# Design review: a nanobody against bacterial inosine-5'-monophosphate dehydrogenase

A leucine on a short helix marked the middle of this site on bacterial inosine-5'-monophosphate dehydrogenase, an enzyme of guanine nucleotide synthesis. The target sequence may represent just one domain of the protein, and the binder was a nanobody (VHH). Every structure and binding effect described here was computed, and none was measured.

Target sequence: MMCPVCGYDNLPGEEMCASCLQPLTQLDEPQPRDPLSEALMRTEVRELRPQKPITVLPTTSVRDAIRRMVEFSIGAVLVVNESGQLVGIFSERDVLMRVVGLHEQFENLPVSLFMTPNPEGVKDDHSVLFAVHKMDAGDYRHLPVVRDCKPLGVISARDILRFITNHL

Starting nanobody: QVQLQESGGGLVQAGGSLRLSCAASGSIFSIKLVDWDRQAPGKQRELVATINNIGVTAYADSVKGRFTISRDNAKNTVYLQMNSLKPEDTAVYYCNAFIKTLSGIEGFYWGQGTQVTVSS

Residues are numbered sequentially along each chain, without an antibody numbering scheme.

That central leucine was the target's Leu113. In the starting model, the binder's CDR2 gathered around it: Thr50, Asn52 and Val56 packed against it, and Asn52 also hydrogen-bonded to the backbone of target Ser112 and Leu113. Nearby, binder Ile54 lay against target Pro117, Leu33 of CDR1 against target Phe114, and framework Leu47 against target His103 and Leu109. From CDR3, Phe98 rested on target Met97, and Glu106 formed a salt bridge with target Arg93.

Each round mutated the working design, meaning the best design up to that point, and was judged against it.

Round 1. With p.Asn52Arg in CDR2, predicted binding was greatly reduced. Asn52 had hydrogen-bonded to the backbone of target Ser112 and Leu113, whereas the arginine variant could not be placed reliably on the target. Backbone groups offer little freedom in distance or angle, so a long, charged side chain probably could not stand in for the short amide. Asn52 was retained.

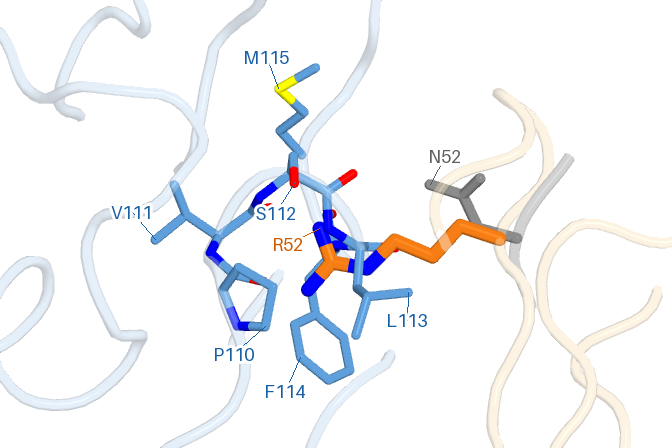
The p.Asn52Arg variant laid onto the earlier pose near target Ser112, Leu113 and Phe114, with the old side chain gray, the new one orange and target residues blue. These views use one predicted model apiece and draw its polar contacts as dashes; some don't hold up in repeat predictions, and the text doesn't count them.

Round 2. The CDR2 mutation p.Val56His was predicted to bind far worse. Valine had packed against target Ser112 and Leu113, and with histidine no dependable binding arrangement emerged. A larger, more polar ring may have been a poor match for a surface that a compact hydrocarbon had covered. The working design kept valine.

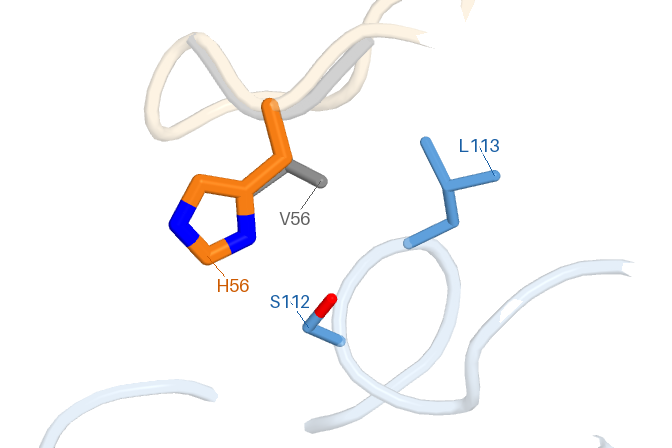
The p.Val56His variant superimposed on the earlier pose, beside target Ser112 and Leu113.

Round 3. Predicted affinity decreased sharply with p.Glu106Ser in CDR3. The glutamate had paired with target Arg93, while the serine variant had no well-defined position on the target. Serine lacks both the charge and the reach of glutamate, and losing the salt bridge was the likely cause. The mutation was dropped.

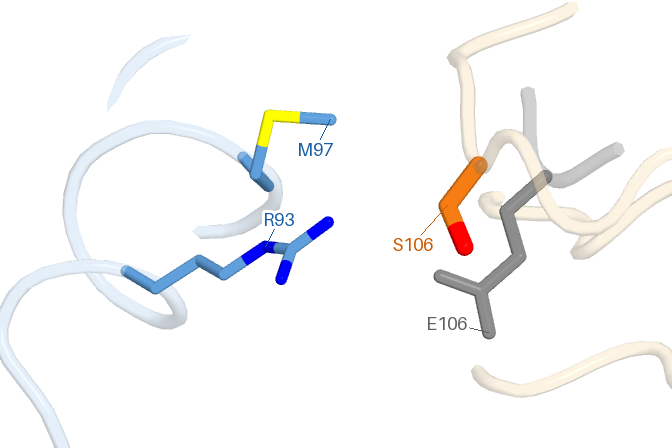
Binder p.Glu106Ser with target Arg93 and Met97.

Round 4. After p.Gly55Asp in CDR2, the modelled interface improved. Neither glycine nor aspartate made steady contact with the target, so the contacts did not explain the gain. An effect on the shape of the loop or on overall charge was possible, but unproven. Asp55 entered the working design.

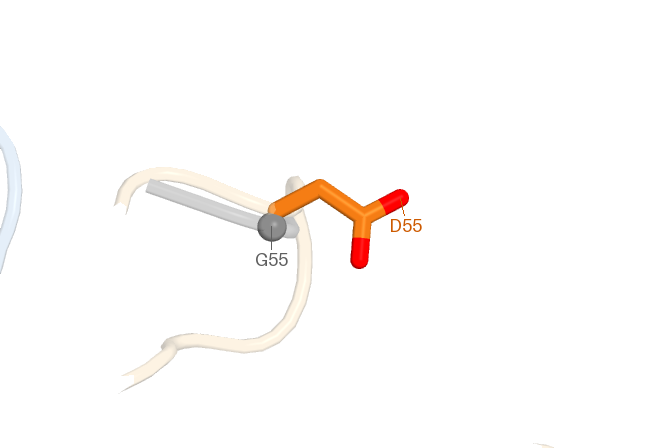
Binder p.Gly55Asp, with no target residue close enough to be drawn.

Round 5. The variant carrying p.Glu106Asp in CDR3 was predicted to bind much worse. Where glutamate had reached target Arg93, aspartate left the placement of the whole nanobody uncertain. The mutation preserved the negative charge and removed only a methylene group. Together with the serine result, this suggested that the carboxylate had to be held far enough out to meet the arginine. Glu106 stayed.

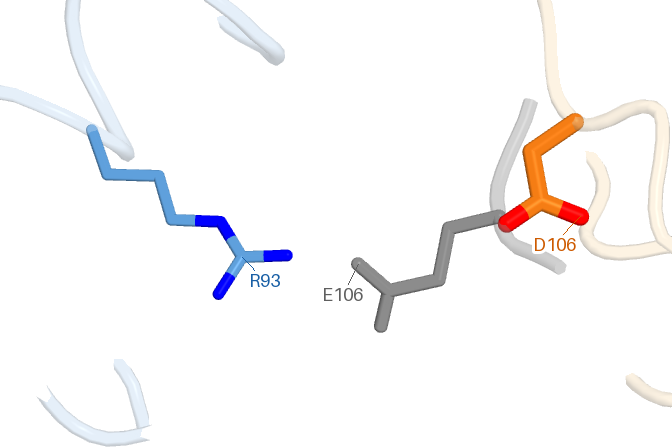
Binder p.Glu106Asp with target Arg93.

Round 6. Predicted binding was improved by p.Thr50Val in CDR2. Both residues packed against target Leu113. They have nearly the same shape, but valine carries a methyl where threonine has a hydroxyl. The gain plausibly came from presenting a wholly nonpolar surface to the leucine without adding bulk. Val50 was carried forward.

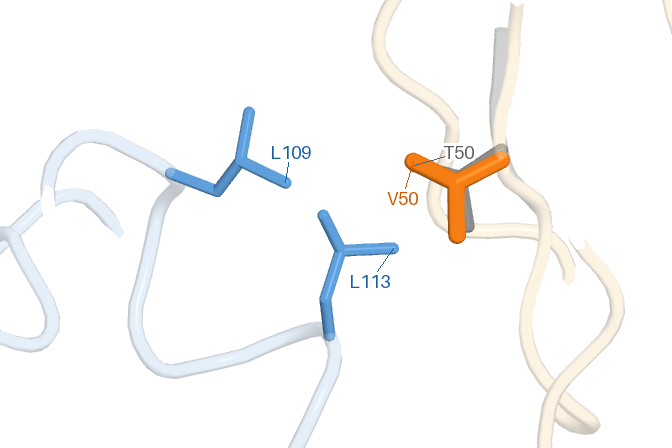
Binder p.Thr50Val beside target Leu109 and Leu113.

Round 7. With p.Ala58Trp in CDR2, predicted binding was essentially unchanged. Alanine had only grazed target Leu109 and Leu113, and tryptophan packed against Leu109. The position evidently had room for a large ring, although the added contact brought no clear benefit. The working design kept Ala58.

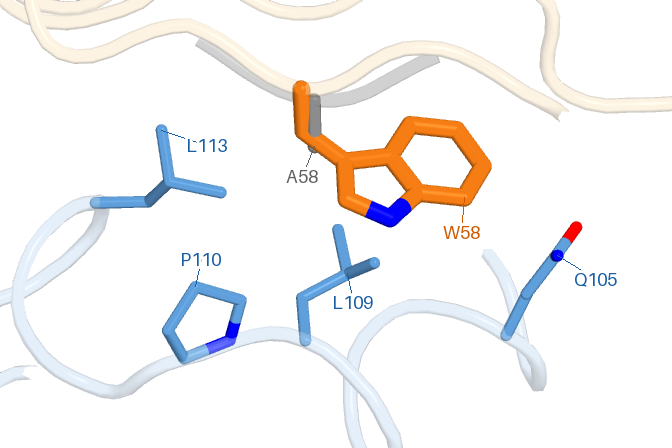
Binder p.Ala58Trp among target Gln105, Leu109, Pro110 and Leu113.

Round 8. The modelled interface deteriorated severely with p.Val50Asp in CDR2. Valine had sat against target Leu113, and the aspartate variant gave no trustworthy model of the complex. Burying a carboxylate against a leucine strips away water without supplying a partner for the charge. That reading fitted the order seen at this position, where nonpolar valine surpassed polar threonine and charged aspartate fared worst. Val50 remained.

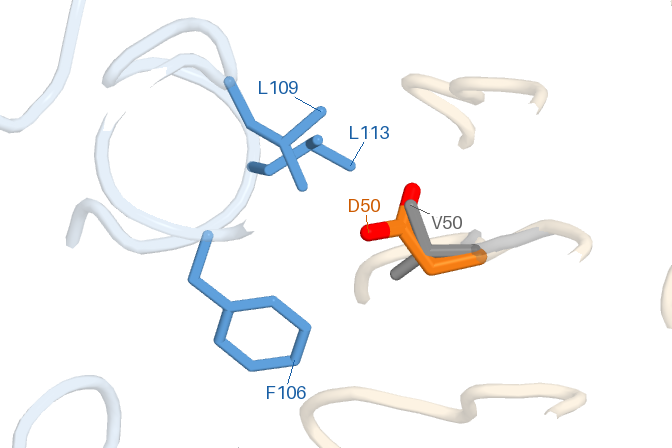
The p.Val50Asp variant laid onto the earlier pose, near target Phe106, Leu109 and Leu113.

Round 9. Predicted affinity increased with p.Phe108His in CDR3. Phenylalanine had packed against target Arg98 and Leu102. Histidine kept the Leu102 contact and hydrogen-bonded to the backbone of target Met97, as a ring containing nitrogen can and a phenyl ring cannot. Binder Lys32 also no longer lay close to the like charge of target Arg98. The new bond, the eased repulsion or both may have been responsible, and His108 was adopted.

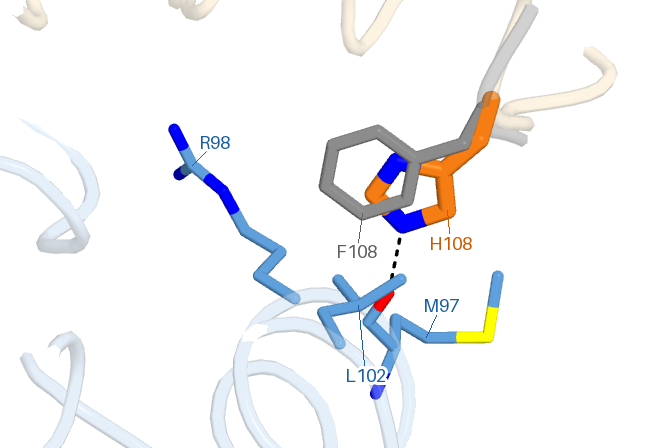
Binder p.Phe108His with target Met97, Arg98 and Leu102.

Round 10. Two CDR2 mutations, p.Ile54Gly and p.Val56Ile, were made together, and predicted binding was greatly reduced. Ile54 had packed against target Pro117, whereas glycine had no lasting contact. Ile56 touched target Ser112 and Leu113 as valine had, but binder Leu33 lost its packing on Leu113. Uncovering the proline and loosening the loop with glycine was a plausible explanation, though neither mutation was tested alone. Both were discarded.

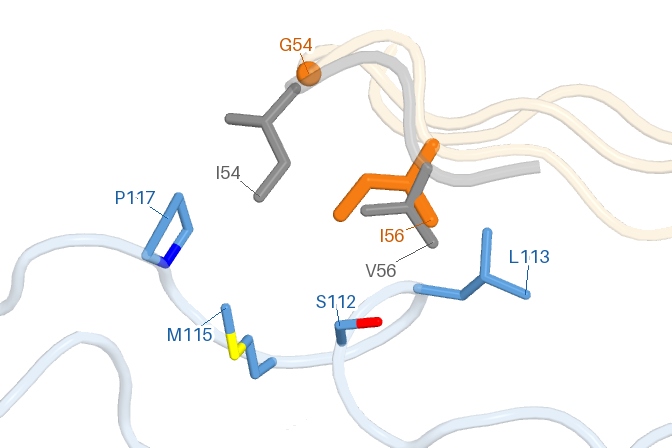
Binder p.Ile54Gly and p.Val56Ile with target Ser112, Leu113, Met115 and Pro117.

Round 11. The CDR3 mutation p.Phe98Asp was predicted to bind worse. In the working design, the binder's Phe98 packed against target Met97 and Arg98. Aspartate gave up Met97 but stayed against Arg98 and formed a salt bridge with it. That arginine also gained packing from binder Leu33, a salt bridge from Asp35 and a hydrogen bond from His108. Meanwhile, Asp35 lost its hydrogen bond to target His103, and His108 left target Leu102. The new pairings apparently did not repay what was lost, so Phe98 stayed.

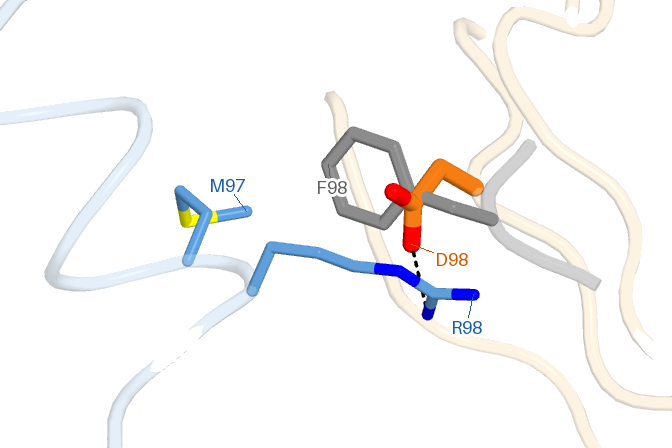
Binder p.Phe98Asp with target Met97 and Arg98.

Round 12. When p.Ser30Glu in CDR1 was combined with p.Asn53Gln in CDR2, the modelled interface improved. Position 30 had no steady target contact before or after. Asn53 had only brushed target Pro117, while the longer glutamine packed against it. That contact offered a possible explanation, but the two effects were not separated, and a contribution from the added negative charge could not be excluded. Both mutations joined the working design.

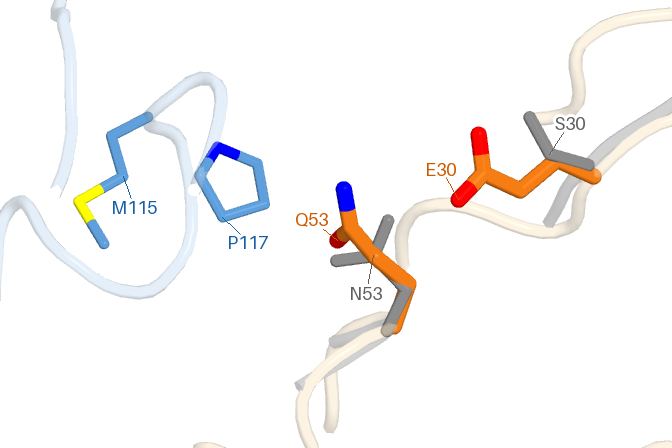
Binder p.Ser30Glu and p.Asn53Gln, with target Met115 and Pro117 drawn.

Round 13. Predicted affinity decreased steeply with p.Glu106Ile in CDR3. Isoleucine packed against target Met97 in place of the salt bridge to Arg93. The hydrogen bonds from binder Asp35 to target His103 and from binder His108 to the Met97 backbone also disappeared, as did the packing of binder Leu47 on target Gln105. These wider losses suggested that the salt bridge helped to position the whole nanobody, a job that nonpolar contact could not take over. Glutamate was kept.

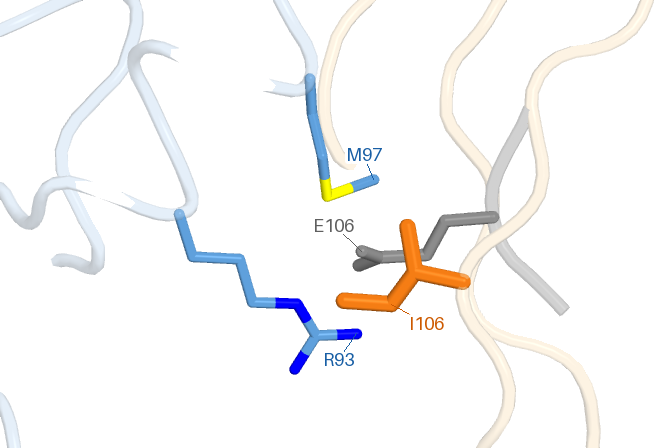
Binder p.Glu106Ile with target Arg93 and Met97.

Round 14. With p.Phe98Trp in CDR3, predicted binding was reduced. Tryptophan packed against target Met97 and Arg98 just as phenylalanine had, and binder Leu33 gained contact with target Phe106. However, the salt bridge between binder Glu106 and target Arg93 was lost, and binder Lys32 again approached target Arg98. The larger ring probably shifted its surroundings, preserving its own contacts at the expense of others. It was not carried forward.

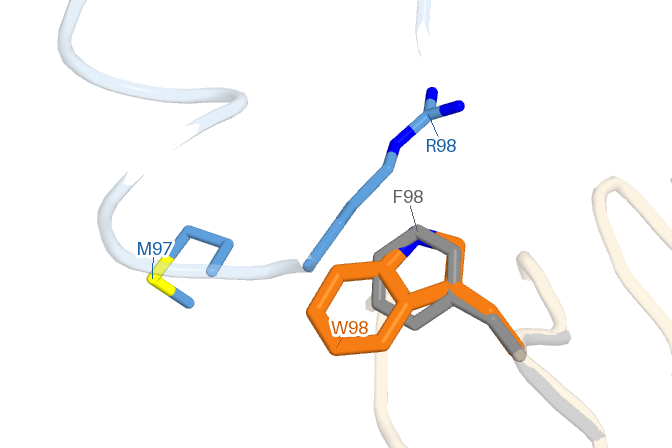
Binder p.Phe98Trp with target Met97 and Arg98.

Round 15. The variant with p.Phe98Leu in CDR3 was predicted to bind worse. Leucine kept the contact with target Arg98 but lost that with Met97. Binder Leu33 came off target Leu113, and binder Lys32 moved near the positive charge of Arg98. Nonpolar character alone thus seemed insufficient. Phenylalanine appeared large enough to span both target residues, unlike leucine or aspartate, without the disturbance caused by tryptophan, and it was retained.

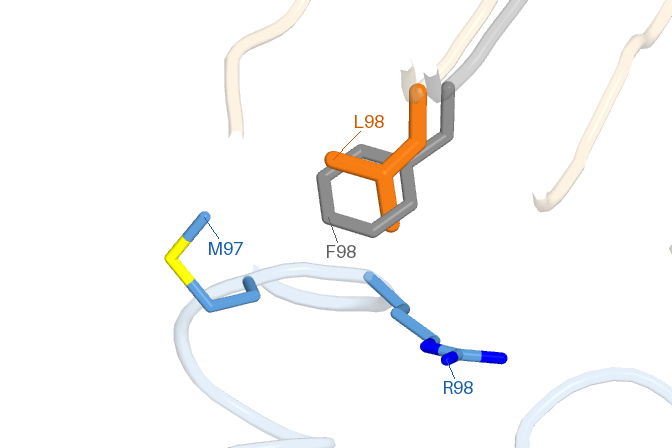
Binder p.Phe98Leu with target Met97 and Arg98.

Round 16. The modelled interface deteriorated with p.Val50Met in CDR2. Methionine kept valine's contact with target Leu113 and extended to Phe114. Elsewhere, binder Lys32 gained a hydrogen bond to target Arg98 involving the backbone, Leu33 lost target Leu113, and Leu47 moved from target Gln105 and Phe106 to His103. The longer side chain seemed to displace neighbouring packing, implying that this position needed compactness as well as nonpolar character. Val50 stayed.

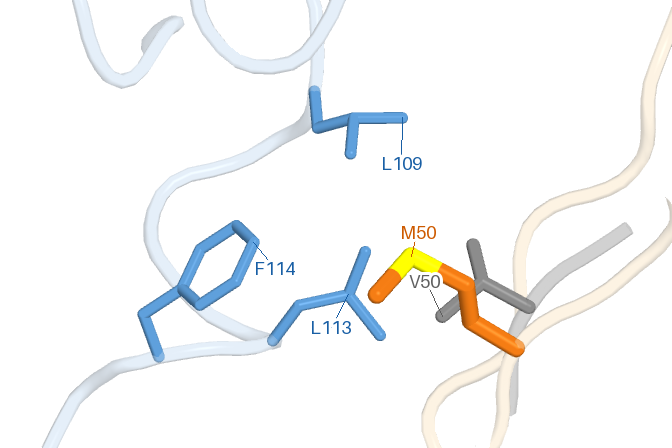
Binder p.Val50Met with target Leu109, Leu113 and Phe114.

Round 17. Predicted affinity was about the same after p.Thr57Tyr in CDR2. Threonine and tyrosine each made only glancing contact with target Leu113. The side chain probably pointed largely away from the interface, leaving the ring little to engage. Thr57 was kept.

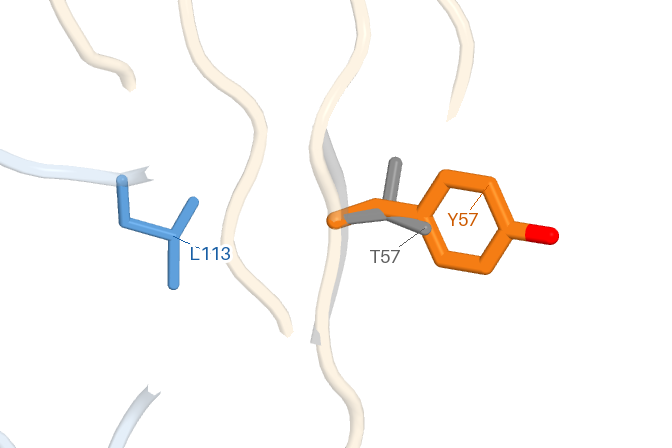
Binder p.Thr57Tyr near target Leu113.

Round 18. With p.Asn52Lys in CDR2, the nanobody was predicted to bind far worse. Asparagine had packed on target Leu113 and bonded to the backbone there and at Ser112, while the lysine variant could not be positioned with any certainty. Lysine can donate hydrogen bonds, but, like arginine, it was probably too long and too costly to bury here. Asn52 remained.

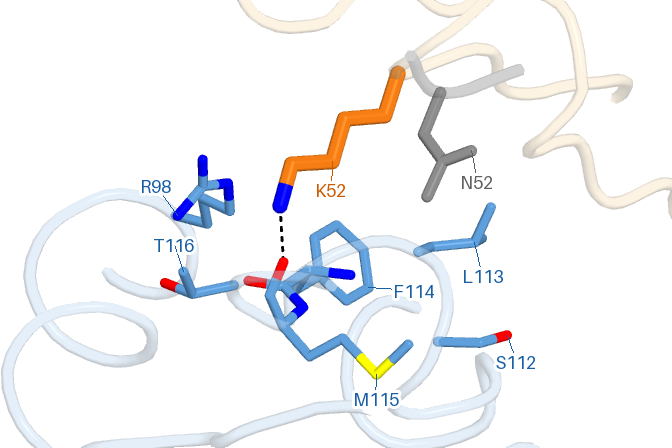
Binder p.Asn52Lys with target Arg98, Ser112, Leu113, Phe114, Met115 and Thr116.

The best design overall came from round 12 and carried p.Ser30Glu, p.Thr50Val, p.Asn53Gln, p.Gly55Asp and p.Phe108His. It was predicted to bind far better than the starting nanobody, and its interface was modelled with confidence.

Final nanobody: QVQLQESGGGLVQAGGSLRLSCAASGSIFEIKLVDWDRQAPGKQRELVAVINQIDVTAYADSVKGRFTISRDNAKNTVYLQMNSLKPEDTAVYYCNAFIKTLSGIEGHYWGQGTQVTVSS

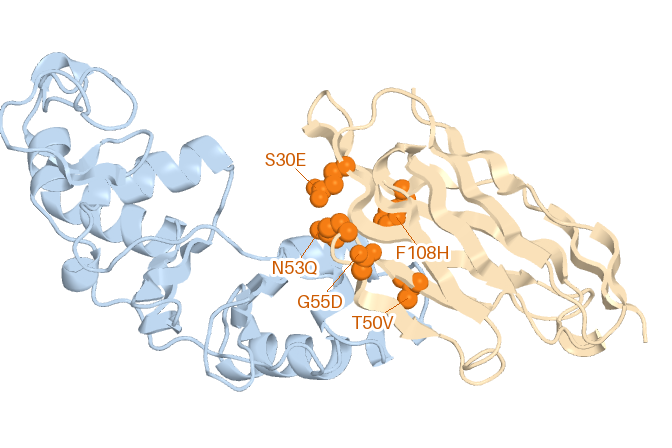
The final complex, with the target pale blue, the binder pale orange and the side chains that differ from the start shown as orange spheres.

The predictions favored a close, mostly nonpolar fit around target Leu113, with compact valines at binder positions 50 and 56 and Asn52 bonding to the target backbone. Beside them, Ile54 and Gln53 covered target Pro117, although neither was tested alone. In CDR3, they favored the charge and length of Glu106 for target Arg93, the intermediate ring of binder Phe98 across target Met97 and Arg98, and His108 for the Met97 backbone and Leu102.

Other binder contacts in the final model were never probed by mutation: Leu33 on target Leu113 and Phe114, Leu47 on target Gln105 and Phe106, and Asp35 and Asp37 hydrogen-bonded to target His103. Binder positions 57 and 58 tolerated large rings without predicted gain, and the benefit of Asp55 remained unexplained.

The predictions disfavored charge or extra length at binder position 50, long basic residues at 52, histidine at 56, and every replacement tried at 98 and 106. They may also have penalized binder Lys32 lying near the charge of target Arg98. Above all, they favored side chains that fitted their own patch of the target while leaving neighbouring contacts in place.